# A minibinder against a Pedobacter LuxR-family regulator

The binder covers a mostly helical surface of its target, a LuxR-family two-component transcriptional regulator from Pedobacter, where nonpolar side chains lie among polar and charged ones.

Target sequence: MIHLAIADDQKLFRQALCLLLKHEREFCLDIQAENGPQLLQLLENAKTLPHVVLIDMDMPEMSSIELNQQLQQYFPSIKVIMLSLDSSPSLVSRMIELGASAYLLKNCDTEELISAINSVYHTGFYANHQTMQAVQYTAILKAARQKSLSEITLSITKREMQILEMICCELSTAEIAEKLYLSARTVEGHRKNLLLKTNSHNTAGLVLFAVKAGLFDLKL

Starting binder, 68 residues: SYAERYARLSPEQQEKMDELERIQAVLQANLGDPEVRERFQDFVDENPEIFDLHLEMEEEEDELRLRR

All structures and binding effects here are computed, not measured. Each mutant is made from and compared with the working design, the best so far. Residues belong to the binder unless assigned to the target.

## The central patch and its rim

Does Q24W show enhanced predicted affinity over the starting design? No, it is greatly diminished. Q24, in helix 2, only grazes target Y137 and L141, and with tryptophan there the binder cannot be placed reliably. The double ring may be too large for the space.

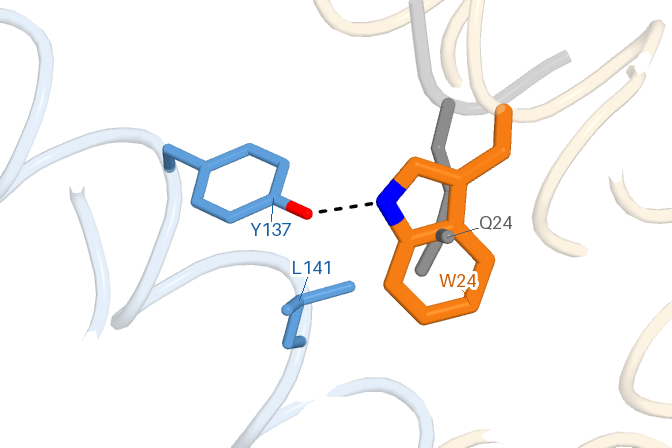
Q24W beside target Y137 and L141, with the old side chain gray, the new one orange and target residues blue. Each close-up shows one of several predicted models, with close polar atoms joined by dashes; some don't hold up in repeat predictions, and the text doesn't count them.

Is a colleague right to expect poorer binding from F51Q? Yes, predicted binding is far poorer. F51, in helix 4, rests against target L141, A144 and R145, whereas the mutant has no dependable pose. A polar amide probably suits this largely nonpolar patch badly.

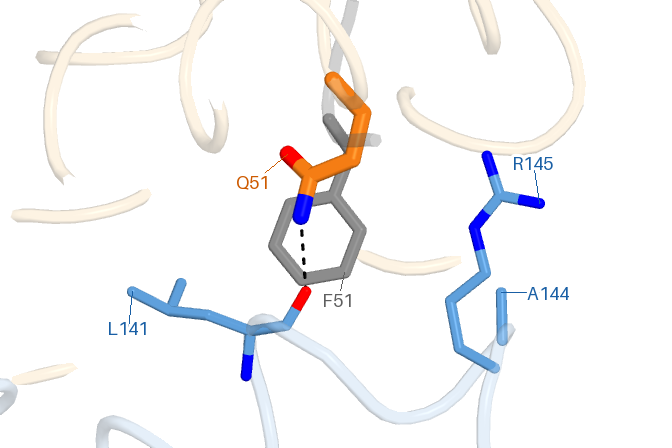
F51Q with target L141, A144 and R145.

Does E49P retain less predicted affinity? No, it holds more, and P49 enters the working design. Near the start of helix 4, glutamate scarcely reaches target N199, while proline sits against it. Closer packing or removal of the charge may help.

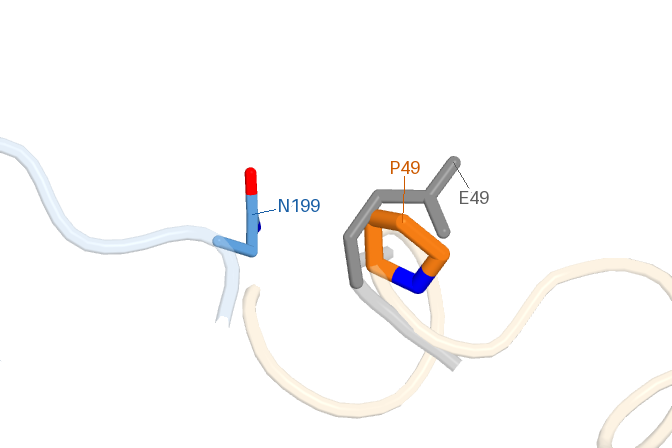
E49P next to target N199.

Is L27W/Q28F expected to enhance or reduce affinity? It is expected to reduce it sharply. In helix 2, L27 lies against target Y137 and I140, and Q28 against the same tyrosine. The mutant finds no convincing fit, perhaps because the rings crowd the target helix, though neither is tested alone.

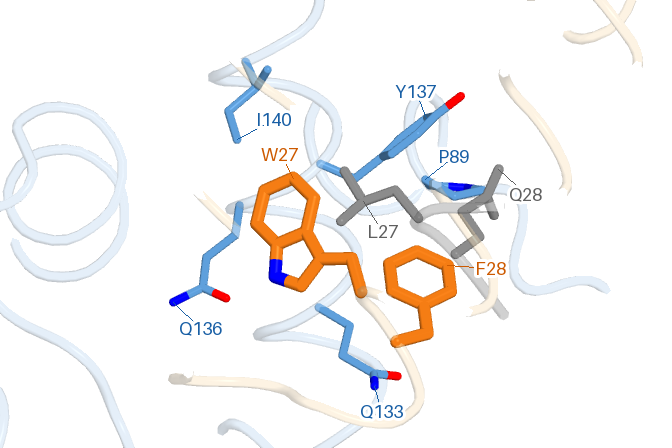
L27W/Q28F with target P89, Q133, Q136, Y137 and I140.

## The flanks and the middle helix

Which way does predicted affinity move with L27M/L66V? Steeply downward. M27 keeps leucine's partners, target Y137 and I140. At the end of helix 4, V66 still meets target I65 but trades target L91 for S63. Valine's shorter reach or methionine's flexibility could be responsible.

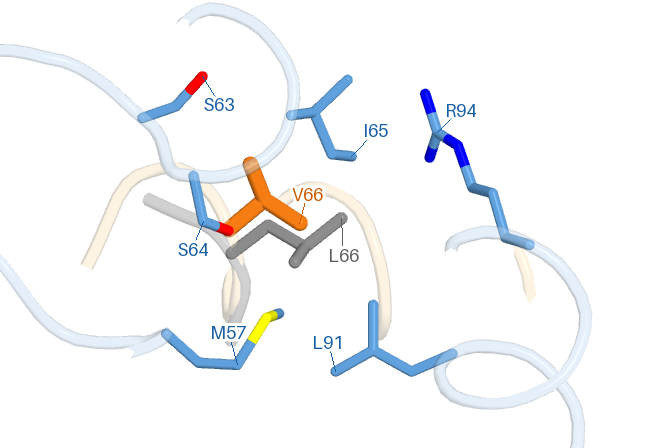
L66V among target M57, S63, S64, I65, L91 and R94.

Does L27R/E59N/E63Q/R65Y enhance modelled affinity? No, it diminishes it greatly, and no reliable complex emerges. A charge replaces the leucine beside target Y137 and I140. In helix 4, E59, E63 and R65 lose the charges that pair with target R145, R94 and D86, respectively. Any of these changes could be costly.

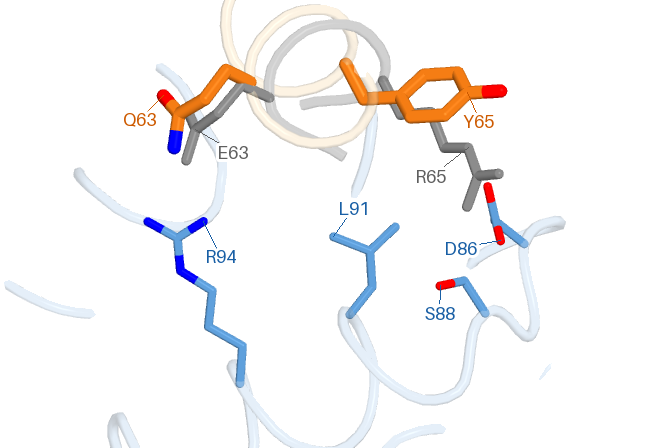
R65Y/E63Q laid onto the earlier pose, with target D86, S88, L91 and R94.

Is it true that R37W is predicted to bind more poorly? Yes, by a wide margin. R37, in helix 3, lies against target I140, but the mutant's placement is uncertain. A flexible arginine can pack while keeping its charge in water, an arrangement a rigid ring may be unable to copy.

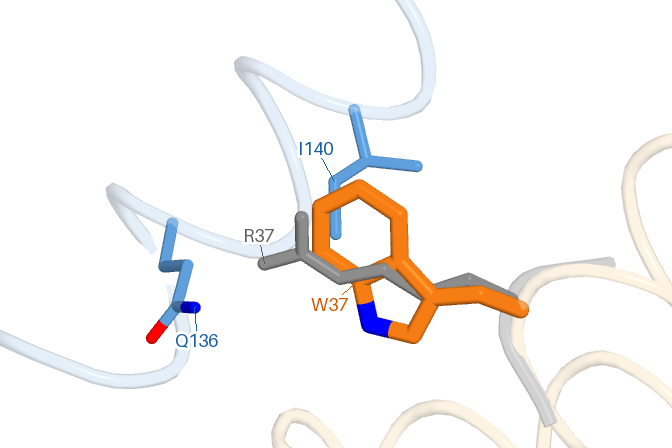
R37W near target Q136 and I140.

Does P49A retain less computed affinity? No, it retains about the same, and proline stays. Alanine also meets target N199, although Q24 loses a hydrogen bond to target Y137 and V44 loses contact with target A144. The earlier gain may therefore owe more to removing glutamate than to proline's ring.

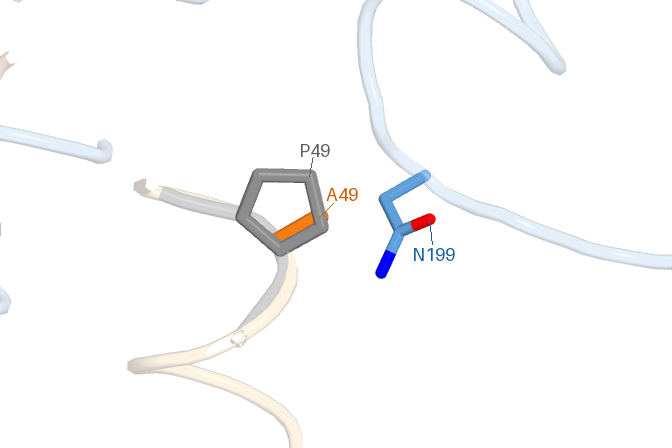
P49A next to target N199.

Should F51M be affinity-enhancing or affinity-reducing? It is expected to be strongly reducing. Methionine keeps target L141 and R145 but loses target A144. Salt bridges from D45 to target K147 and from E59 to target R145 also disappear, while Q41 gains a hydrogen bond to the target A144 backbone and contact with target K147. Packing between position 51 and target A144 may help seat the surrounding interface.

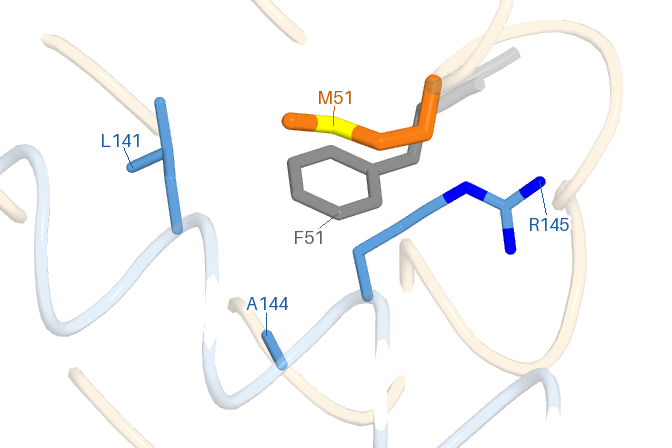
F51M with target L141, A144 and R145.

Where does Q28V/F40I/Q41Y/E59D take predicted affinity? Far downward, with no trustworthy pose. Beforehand, Q28 meets target Y137, F40 in helix 3 covers target I140, L141 and A144, Q41 brushes target A144 and K147, and E59 pairs with target R145. Losing the central ring or shortening the acid could hurt, but the effects cannot be separated.

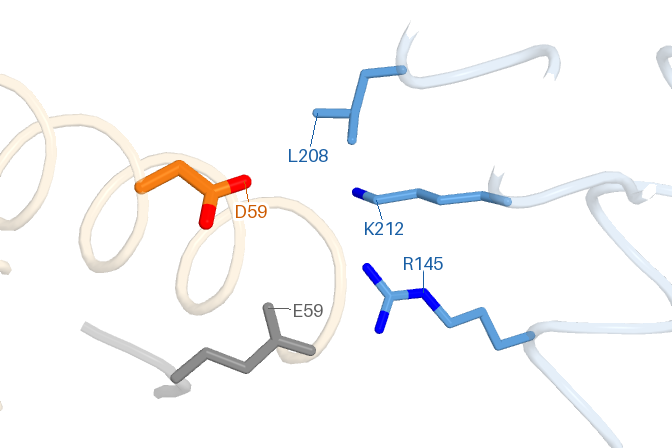
E59D laid onto the earlier pose, with target R145, L208 and K212.

## The loop and the polar border

Does L31P/D62V show enhanced predicted affinity? Yes, and both substitutions are carried forward. In the loop after helix 2, proline keeps leucine's contacts with target Q133, Q136 and Y137. In helix 4, V62 gives up a hydrogen bond to target S90 and only skims that residue and target L91.

Elsewhere, Q28 reaches target P89, the A29 backbone hydrogen-bonds to target Q133, and R65 gains a salt bridge to target D58, while V44 leaves target A144. Proline may steady the loop, though neither substitution can be credited alone.

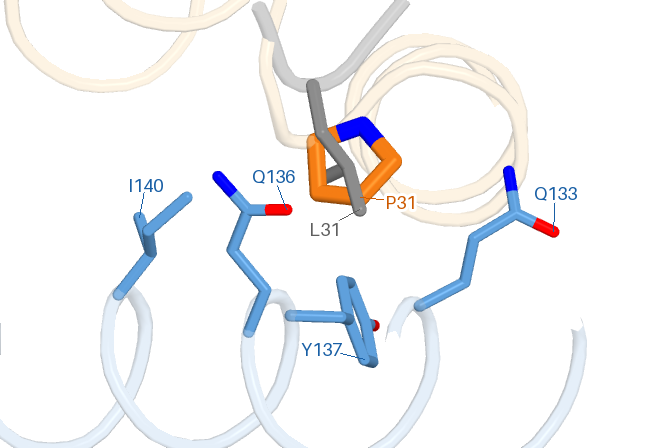
L31P with target Q133, Q136, Y137 and I140.

Would a colleague be right to suspect that Q24E/D52N binds more poorly? No, predicted binding is comparable, and the working design is unchanged. E24 keeps the hydrogen bond to target Y137 and adds packing, while Q28 gains a hydrogen bond to that tyrosine. Position 52, in helix 4, grazes target S148 either way. The extra contacts bring no evident benefit.

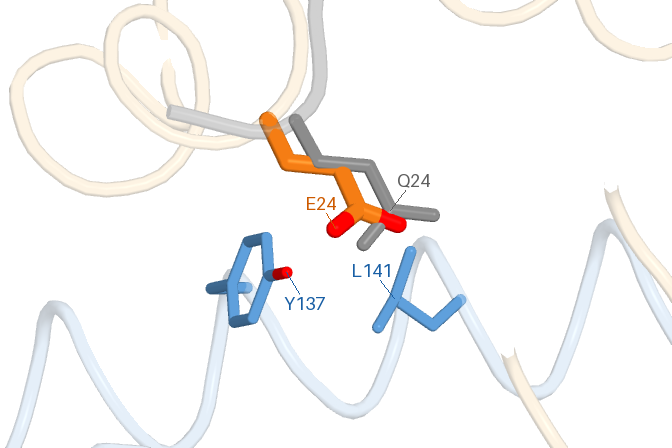
Q24E beside target Y137 and L141.

Does D45S/P48E/P49L/R65E retain less modelled affinity? Yes, much less. S45, in helix 3, loses the salt bridge to target K147. P48 brushes target S148, whereas E48 presses against the like charge of target E151. L49 still meets target N199. E65 forfeits salt bridges to target D58 and D86 and contact with target L91, placing an acid near target D86. Charge mismatch is a likely cause.

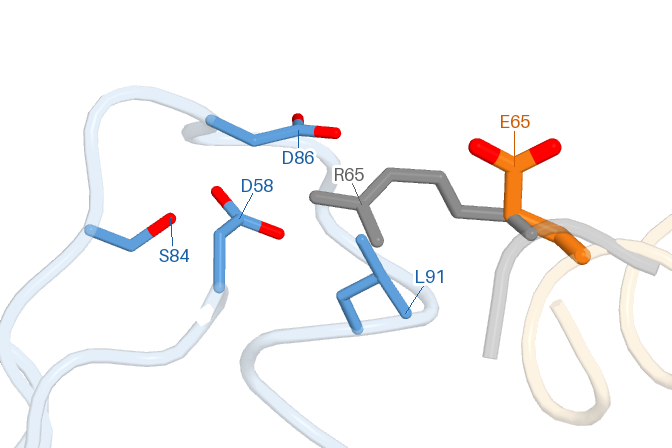
R65E with target D58, S84, D86 and L91.

## Along the target helix

Is Q24L/F51L/L55M/E58D expected to raise or lower affinity? It is expected to raise it, and all four substitutions join the working design. L24 replaces a hydrogen bond to target Y137 with packing against target Y137 and L141. In helix 4, L51 keeps target A144 and R145, M55 adds target K142 to its contacts with target L141 and R145, and binder D58 hydrogen-bonds to target S90, where glutamate has no steady partner.

D52 also gains a salt bridge to target R145, and V62 settles against target L91. Fuller nonpolar coverage plausibly helps, but the gain belongs to the set.

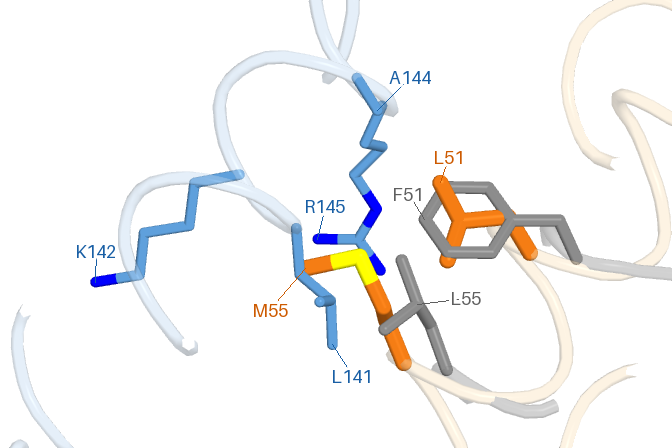
F51L/L55M with target L141, K142, A144 and R145.

In which direction does L24F/L27Y/P31S/E59Y move predicted affinity? Sharply downward. F24 keeps target Y137 but exchanges target L141 for P89. Y27 leaves target Y137 and I140 to hydrogen-bond with target Q136. S31 hydrogen-bonds to target H129 and Q133 but loses target Q136 and Y137, and Y59 loses the salt bridge to target R145. Neighboring contacts shift too, with Q28 leaving target P89 and Y137. The new hydrogen bonds apparently cannot make up for the lost packing and charge pairing.

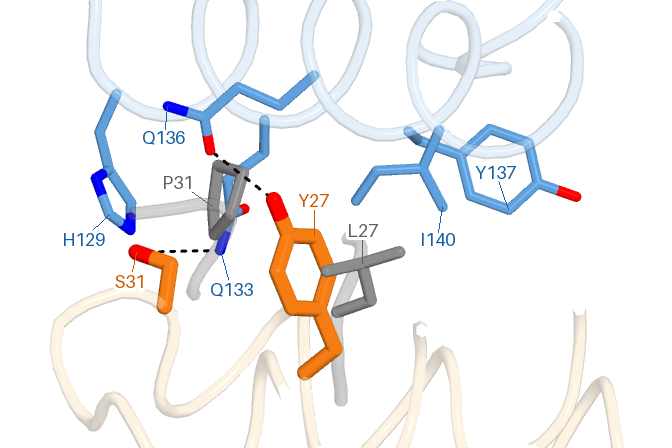
P31S/L27Y with target H129, Q133, Q136, Y137 and I140, the old binder laid onto the new pose.

## What this surface wants

The best design carries Q24L/L31P/E49P/F51L/L55M/E58D/D62V and is predicted to bind far better than the start, with a confidently modelled interface.

Final sequence: SYAERYARLSPEQQEKMDELERILAVLQANPGDPEVRERFQDFVDENPPILDLHMEMDEEEVELRLRR

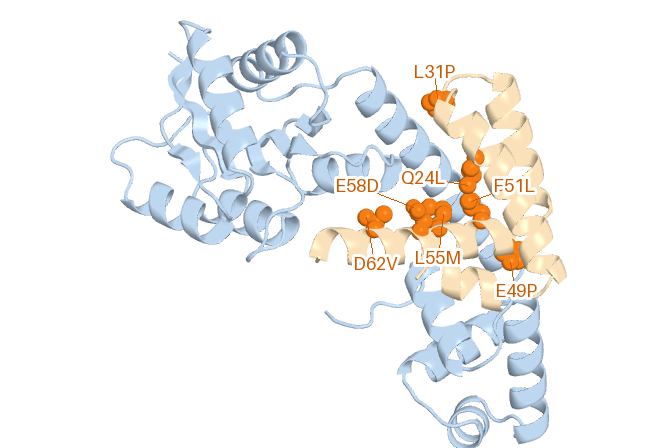
The final complex, with the target pale blue, the binder pale orange and side chains that differ from the start as orange spheres.

The predictions favor nonpolar coverage of target Y137, I140, L141 and A144, supplied by binder L24, L27, F40, L51 and M55. Position 51 accommodates phenylalanine or, in combination, leucine, both reaching target A144. At the edges, they favor proline at 31, arginine at 37 and proline or alanine at 49, with V62 and L66 covering the patch around target L91.

Around this core, the favored design matches charges: D45 with target K147, D52 and E59 with target R145, E63 with target R94, and R65 with target D58 and D86.

The predictions argue against tryptophan at 24 or 37 and glutamine or methionine at 51. Less certainly, because these substitutions come in groups, they also discourage replacing L27 or F40, shortening L66, removing salt bridges and placing acids beside target D86 or E151.